Reading the interface between a nanobody and a MaoC/PaaZ domain

The surface this binder covers is made mostly of beta strands, with adjoining loops and the edge of a helix. It belongs to a MaoC/PaaZ C-terminal domain-containing protein from Actinomycetes, and the binder is a nanobody of 114 residues. All structures and binding effects here come from computation, not measurement.

Target sequence: MRSGELHPLGPVAMTESEIRAFAEQWDPLPIHVGDGGPFGGVIASGLHTFAVFQRLAVDAAYSSWAVVAGRAIREMVLPRPVFPGDVLTGWVRINRAAPPRNGMVQLEVEGRLANQHNEPVLTLLIASYVQTRAAFDHSVE

Starting nanobody: DVQLQESGGGLVQAGGSLRLSCAASGSTSDLVMMGWWRQAPGKEREFVARINTNGKRDLADSVKGRFTISIDSAENTLALQMNRLKPEDTAVYYCFAQTEDSYWGQGTQVTVSS

Structure prediction before any mutation:
Amino acid sequence: MRSGELHPLGPVAMTESEIRAFAEQWDPLPIHVGDGGPFGGVIASGLHTFAVFQRLAVDAAYSSWAVVAGRAIREMVLPRPVFPGDVLTGWVRINRAAPPRNGMVQLEVEGRLANQHNEPVLTLLIASYVQTRAAFDHSVE
Amino acid sequence: DVQLQESGGGLVQAGGSLRLSCAASGSTSDLVMMGWWRQAPGKEREFVARINTNGKRDLADSVKGRFTISIDSAENTLALQMNRLKPEDTAVYYCFAQTEDSYWGQGTQVTVSS
Repeated sequence: MRSGELHPLGPVAMTESEIRAFAEQWDPLPIHVGDGGPFGGVIASGLHTFAVFQRLAVDAAYSSWAVVAGRAIREMVLPRPVFPGDVLTGWVRINRAAPPRNGMVQLEVEGRLANQHNEPVLTLLIASYVQTRAAFDHSVE
Repeated sequence: DVQLQESGGGLVQAGGSLRLSCAASGSTSDLVMMGWWRQAPGKEREFVARINTNGKRDLADSVKGRFTISIDSAENTLALQMNRLKPEDTAVYYCFAQTEDSYWGQGTQVTVSS
């Protein structure tokens, strides 16, 4: 695996129906399920934005990294709301890898999603464990 | 910054073909991906195809076998060859490009008559 290389994510559209459905199940605050918020409609739950990031990251990169376990989300920042109709793009990259121990490497992983105006909606710093052999030899094509 | 210039849209009968082009200029050395999305009237924008700078391609199921995506690295030009077009392919087609940031073209209209 290569430190610093950007793995592109998306584009993915965030629809109002998906925003409401996720929020009804997982985060039913009024700003996510109702029309009464300060934004003139719903905004996506931050948990939804993270779930979208995770799905895209698995498809773009993680499935080839032989991820054994997530260790920590060190930082998650939600700088800006996600509105219905937003198109999210971004990337994930390895910032650094710790020396191998017992066939495992701890990675520091950085991720970002932004809207169609390149305004960040999610930034992440994540620690994960991967197997040295599989993570090093297998990239997603 | 990356600038995108699209061409090749138009009107075609069902079963016909079109080739869309998108020329990328500016800070193109940082490109990691280019692709195409489309938006039909009254519908949400949907993914069509993308190609990474390592040559990996991905196409939507609805266009596999009919559309081909390619990039001419000498001219930084993305192409979408669209064959066996159907009326449901009618949409505005948008080029996009990704560096640390994303860039979108203005769109080109494709209309497929029955």

Numbering runs sequentially along each chain and follows no antibody scheme. At the start, the nanobody's CDR1 residues V32 and M33 rest on target P8, while framework residues W37, E44 and W104 cover target P11, V12, A13, T15 and V87. CDR3 reaches target residues including P11, T89, R112 and N118. Every swap is in the nanobody, and each variant is built on and compared with the running best, initially the starting design.

Problem: Is V32W a neutral change for predicted binding?

Solution: No, V32W is predicted to be beneficial. Valine touches only target P8, whereas tryptophan spans target L6, P8 and W91, so the broad ring probably covers this nonpolar patch better. Elsewhere, binder M33 shifts from target P8 to P11, and binder E44 and F96 pick up target G85 and T89, respectively. V32W is carried forward.

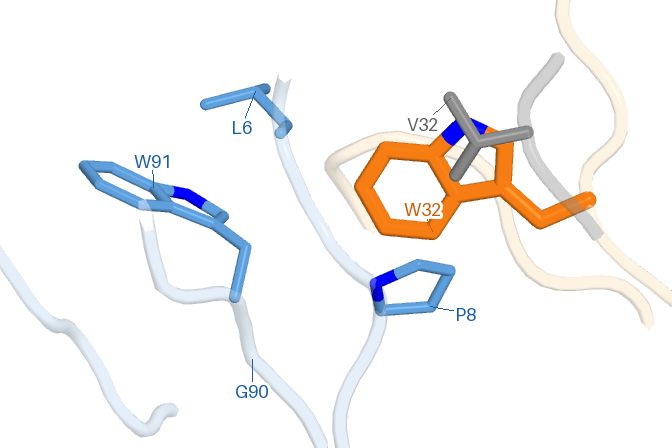
V32W beside target L6, P8, G90 and W91, with the old side chain gray, the new one orange and the target's residues blue. Each close-up shows one of several predicted models, with close polar atoms joined by dashes; only those that persist from model to model count as bonds in the text.

Problem: If R50W is introduced, what happens to binding?

Solution: Predicted binding decreases sharply, and R50W is dropped. The CDR2 arginine only grazes target G10, and the tryptophan variant cannot be placed reliably on the target. So faint an original contact does not explain the loss.

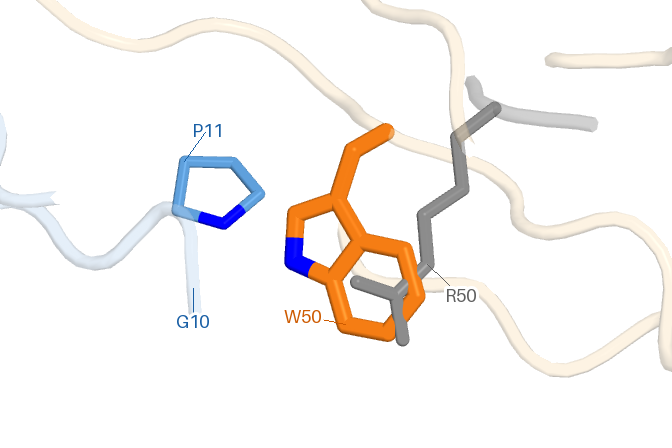
R50W near target G10 and P11.

Problem: What effect does F96E have on affinity for the target?

Solution: Computed affinity falls greatly with F96E, so phenylalanine stays. This CDR3 ring lies against target P11 and T89, and with glutamate no dependable binding arrangement emerges. Aromatic rings pack well on proline, whereas a charge is probably costly to bury there.

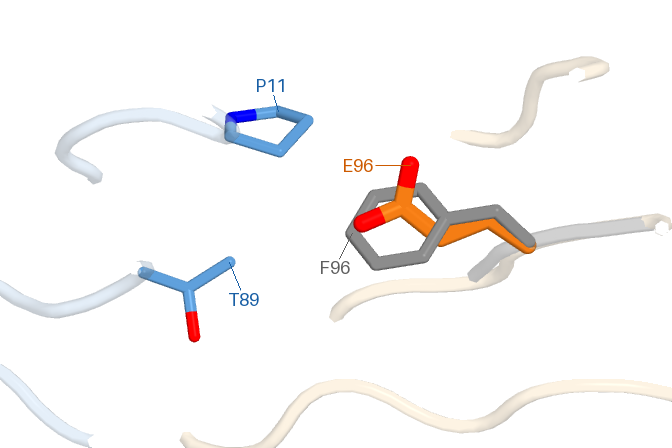
F96E with target P11 and T89, the variant laid onto the earlier design's pose.

Problem: Which direction does binding move with S102Y?

Solution: Steeply downward in the prediction, and S102Y is discarded. The CDR3 serine touches target T89 and hydrogen bonds to target N118 through both backbone and side chain. The variant's placement is uncertain, but a bulky, rigid ring may not fit where these polar groups meet.

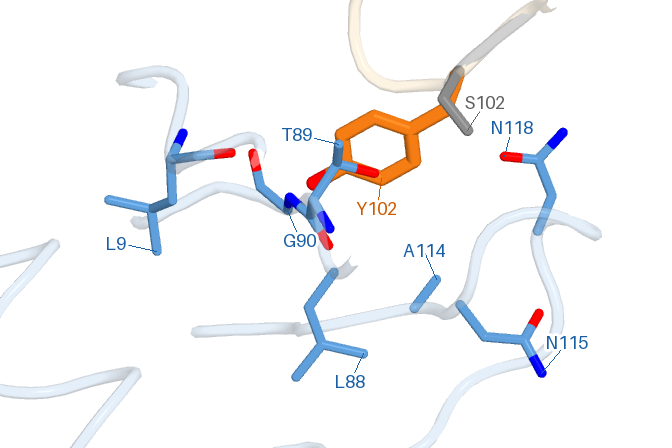
S102Y overlaid on the earlier design's pose, among target L9, L88, T89, N115 and N118.

Problem: Is binding lost with Q98H?

Solution: Yes, modelled binding declines, and Q98H is not kept. In CDR3, glutamine hydrogen bonds to the backbone of target L9 and leans on target T89. The histidine variant has no trustworthy bound position. Its ring may be unable to reproduce the reach and angle of the flexible amide.

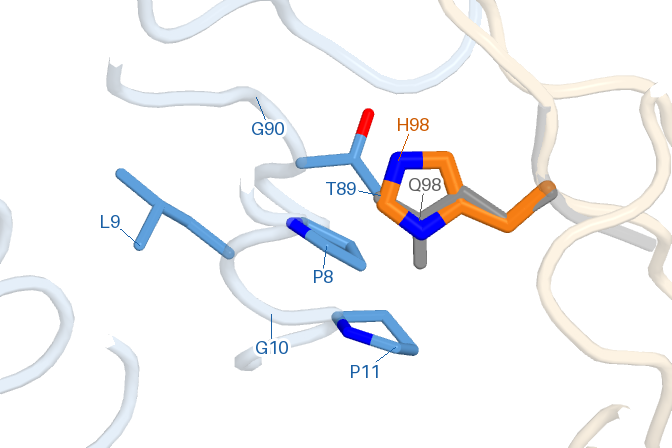
Q98H beside target P8, L9, G10 and T89.

Problem: Is binding increased, decreased or unchanged by W32V/N54K?

Solution: Decreased, as computed, so neither swap is kept. Valine gives up the tryptophan's coverage of target L6, P8 and W91 and merely brushes L6. Binder Q98 also loses target L9 and T89, although binder M33 regains target P8 and binder S102 adds a hydrogen bond to T89. Position 54, in CDR2, has no lasting target contact with either side chain. The missing ring is the likelier cause, but this variant does not separate the swaps.

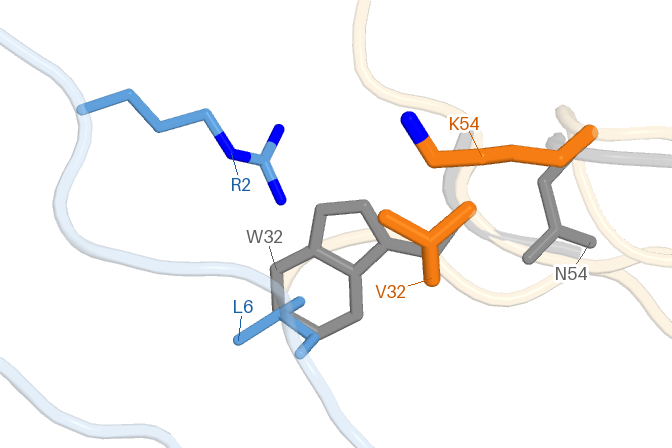
W32V/N54K with target R2 and L6, the old binder laid onto the new pose.

Problem: Is R57T/S102Q neutral as far as binding goes?

Solution: No, R57T/S102Q is predicted to be strongly beneficial, and both swaps join V32W in the running best. Position 57, in CDR2, makes no steady contact before or after. Glutamine at 102 keeps the serine's backbone hydrogen bond to target N118, though not its side-chain one. It adds hydrogen bonds to target T89 and the backbones of V87 and N115, and lies against V87, T89 and Q116. Binder F96 loses its contact with T89. The longer amide plausibly reaches polar groups that serine cannot, but the paired change leaves the credit unassigned.

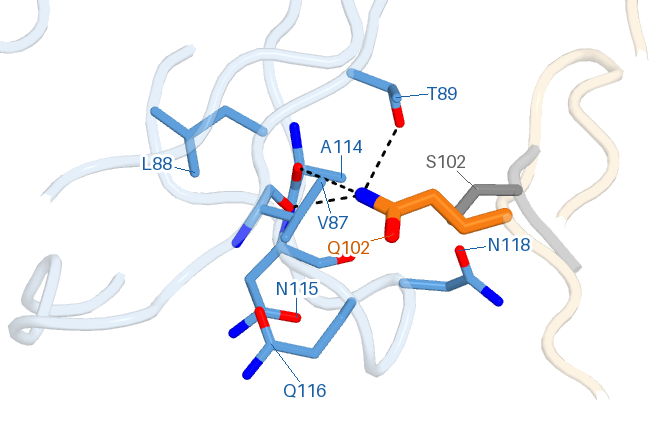
S102Q among target V87, T89, N115, Q116 and N118.

Problem: Suppose D58E is introduced. What happens to binding?

Solution: Predicted binding stays about where it is, and D58E is not adopted. Neither acid at this CDR2 position holds a target contact, which fits the flat result. Binder W32 loses its contact with target W91, at no evident cost.

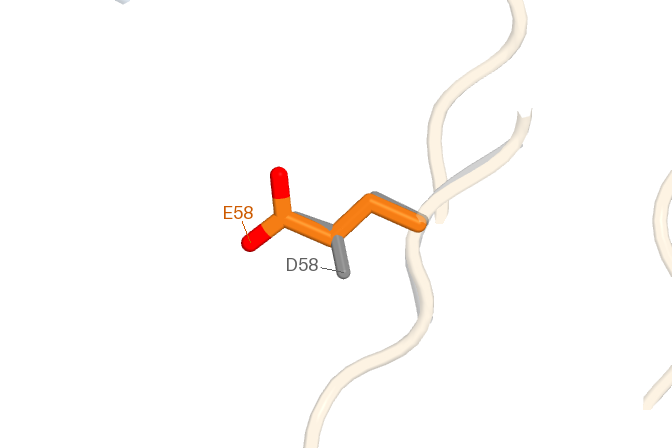
D58E, with no target residue close enough to be drawn.

Problem: How does W32V, on its own, affect affinity?

Solution: Expected affinity decreases greatly with W32V, so tryptophan stays. Its ring covers target L6, P8 and W91, while the valine variant finds no convincing position on the target. With no second swap involved, this supports the inference that the patch needs a broad nonpolar partner.

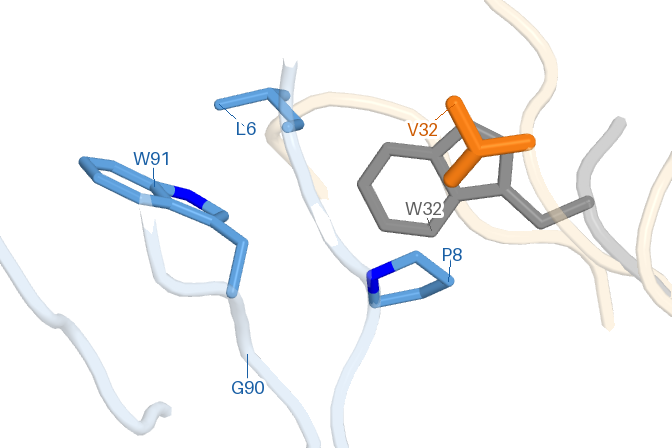
W32V beside target L6, P8, G90 and W91.

Problem: Which way does binding move with D101N?

Solution: Nowhere much; the prediction stays flat, and D101N is left out. Aspartate at this CDR3 position forms a salt bridge with target R112 in the starting design, but in the running best it simply rests on target N118. Asparagine does the same, suggesting that the charge is dispensable.

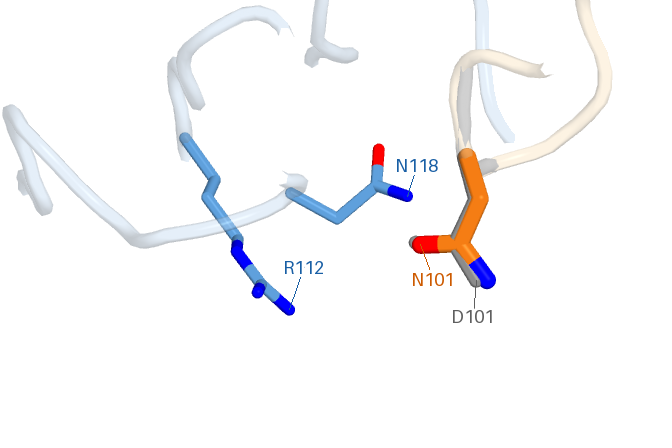
D101N near target R112 and N118.

Problem: Is binding lost with F96R/D101Q?

Solution: Yes, predicted binding declines severely, and the running best stands. Binder F96 sits on target P11 and binder D101 on target N118, but the variant gives no reliable complex in which to read new contacts. The result echoes F96E, where a charge also replaces the ring, although a contribution from D101Q cannot be excluded.

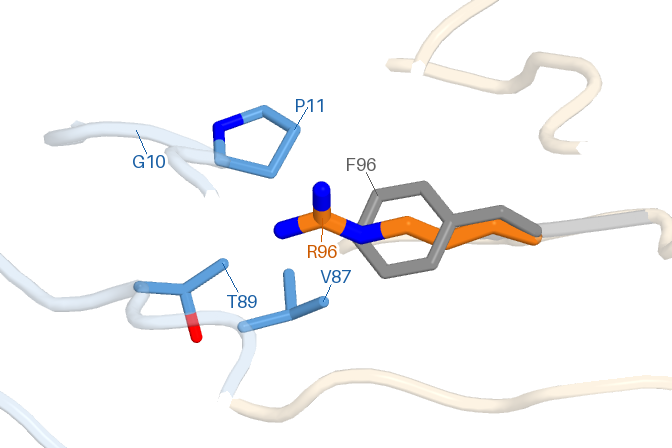
F96R overlaid on the earlier design's pose, with target G10, P11, V87 and T89.

Problem: Does Q102A leave binding increased, decreased or unchanged?

Solution: Greatly decreased in the model, so Q102A is rejected. Alanine retains the contact with target T89 and the backbone hydrogen bond to target N118. It loses the hydrogen bonds to target V87, T89 and N115, along with packing against V87 and Q116. Contacts gained by binder W37, F96 and E100, with target V12, T89 and R112 respectively, do not compensate. This single swap shows that the glutamine side chain matters to the prediction, probably through its hydrogen bonds.

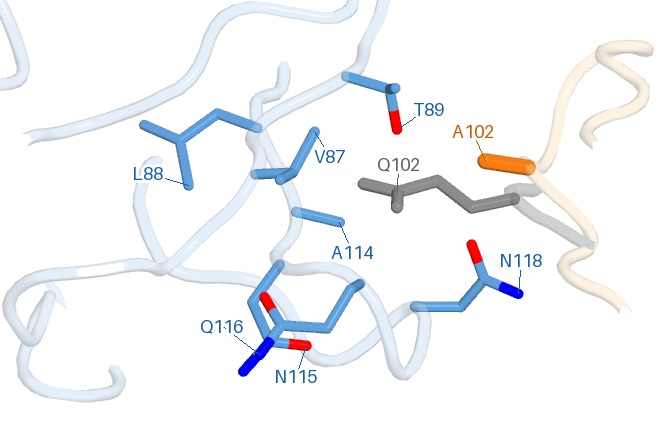
Q102A among target V87, T89, N115, Q116 and N118.

Problem: Is D101L a neutral change for binding?

Solution: Yes, D101L is predicted to be roughly neutral, and aspartate remains. Leucine lies against target N118 just as aspartate does. An acid, an amide and a hydrocarbon all fare alike here, so this contact seems to ask for little specific chemistry.

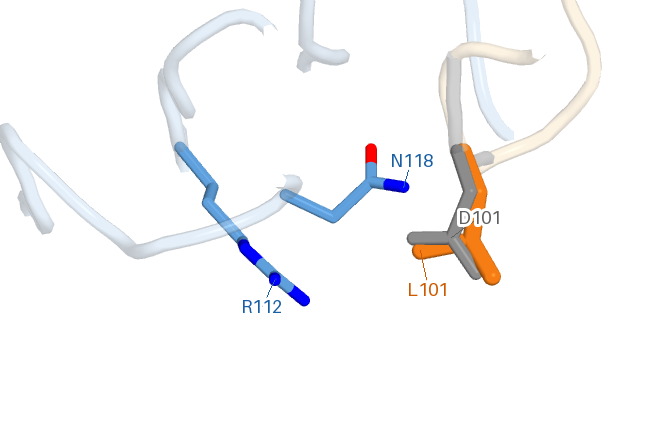
D101L near target R112 and N118.

Problem: What happens to binding when E100I/Q102S is introduced?

Solution: Computed binding decreases, and the pair is set aside. In CDR3, isoleucine at 100 keeps the glutamate's contact with target L6 and adds target W91, while binder F96 regains target T89. Serine at 102 recovers its side-chain hydrogen bond to target N118 but lacks the glutamine's bonds to target V87, T89 and N115. That loss may outweigh the added nonpolar contact, though the effect of E100I alone is unknown.

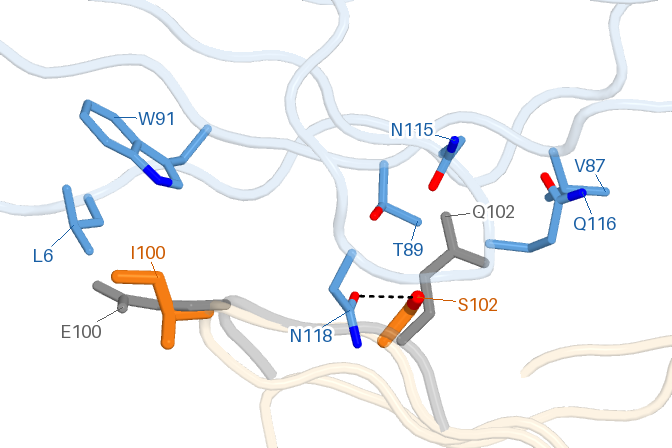
E100I/Q102S with target L6, V87, T89, W91, N115 and N118.

Problem: What is the effect of E100D on affinity?

Solution: Predicted affinity drops sharply with E100D, so glutamate stays. It rests on target L6, and the aspartate variant cannot be positioned with confidence. Both carry the same charge, so length may be what counts: a shorter chain offers less nonpolar surface and could hold its charge too near the leucine.

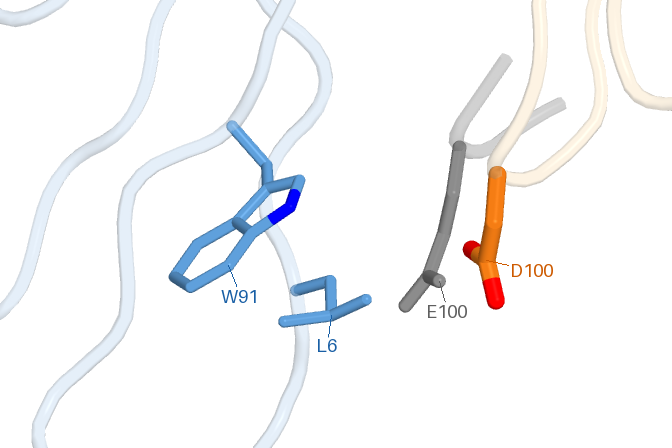
E100D with target L6 and W91, the variant laid onto the earlier design's pose.

Problem: In which direction does Q102K move binding?

Solution: Far downward, as modelled, and Q102K is not kept. Glutamine hydrogen bonds to target V87, T89 and N115, whereas the lysine variant yields no credible bound arrangement. Lysine has ample reach, but its tip is charged and can only donate hydrogen bonds, which probably suits this site less than a neutral amide that also accepts them.

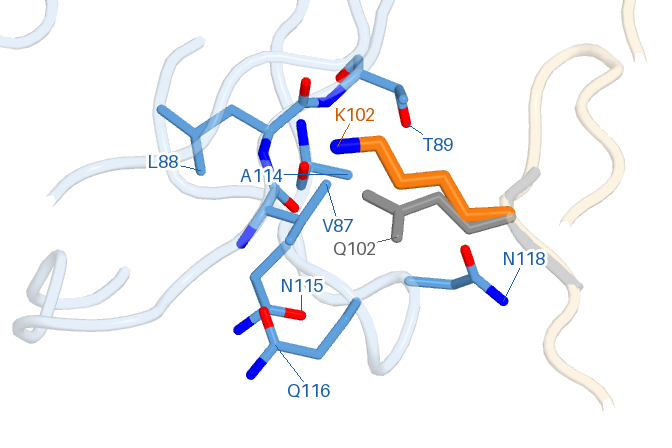
Q102K among target V87, T89, N115, Q116 and N118.

Problem: Is binding lost with W32Q?

Solution: Yes, predicted binding declines steeply, and W32Q is dropped. Glutamine keeps only target P8, losing the tryptophan's contacts with target L6 and W91. Like valine, it apparently covers too little of the patch, and its polar tip is a poor match for these nonpolar neighbors.

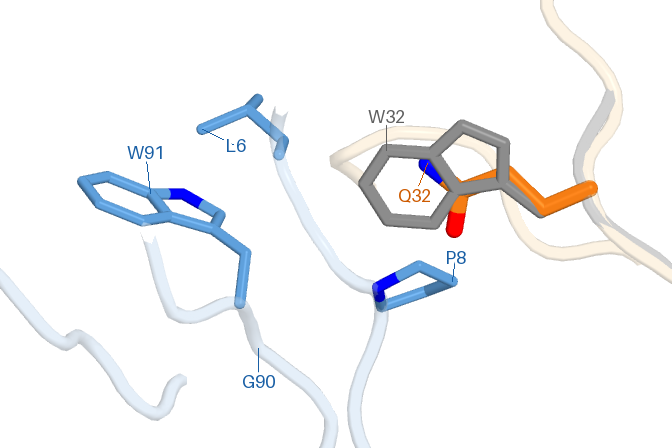
W32Q beside target L6, P8, G90 and W91.

The best design overall carries V32W/R57T/S102Q. Its predicted binding is far better than that of the starting nanobody, and its interface is modelled with moderate confidence.

Final nanobody: DVQLQESGGGLVQAGGSLRLSCAASGSTSDLWMMGWWRQAPGKEREFVARINTNGKTDLADSVKGRFTISIDSAENTLALQMNRLKPEDTAVYYCFAQTEDQYWGQGTQVTVSS

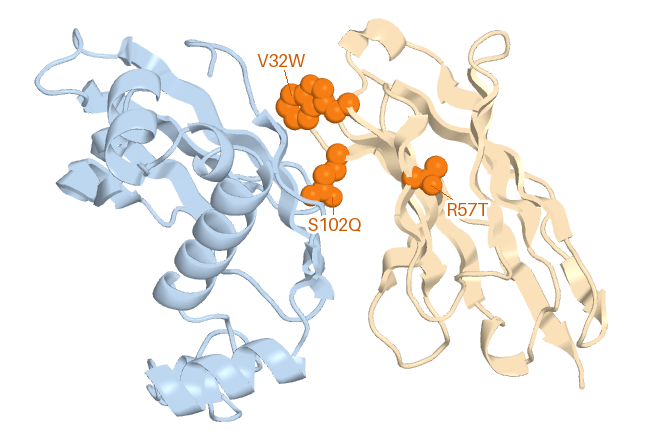
The whole final complex, with the target pale blue, the binder pale orange and the side chains of V32W/R57T/S102Q as orange spheres.

For this target, the predictions favor a broad aromatic side chain at binder position 32, over target L6, P8 and W91, and a long, neutral amide at 102, bonding to target V87, T89 and N115. They also favor keeping the binder's F96 ring on target P11, its Q98 amide at the backbone of target L9, and the full length of its E100 beside target L6. Binder M33, W37, E44 and W104 complete the interface but are never varied. Positions 58 and 101 tolerate the swaps tried, and the separate value of T57 is unknown.

The changes to avoid, as computed, are a small or polar residue at 32, a charge at 96, histidine at 98, aspartate at 100 and tryptophan at 50. At 102, shorter, aromatic and positively charged side chains all fare worse, so the predictions favor glutamine's combination of reach and neutral hydrogen bonding.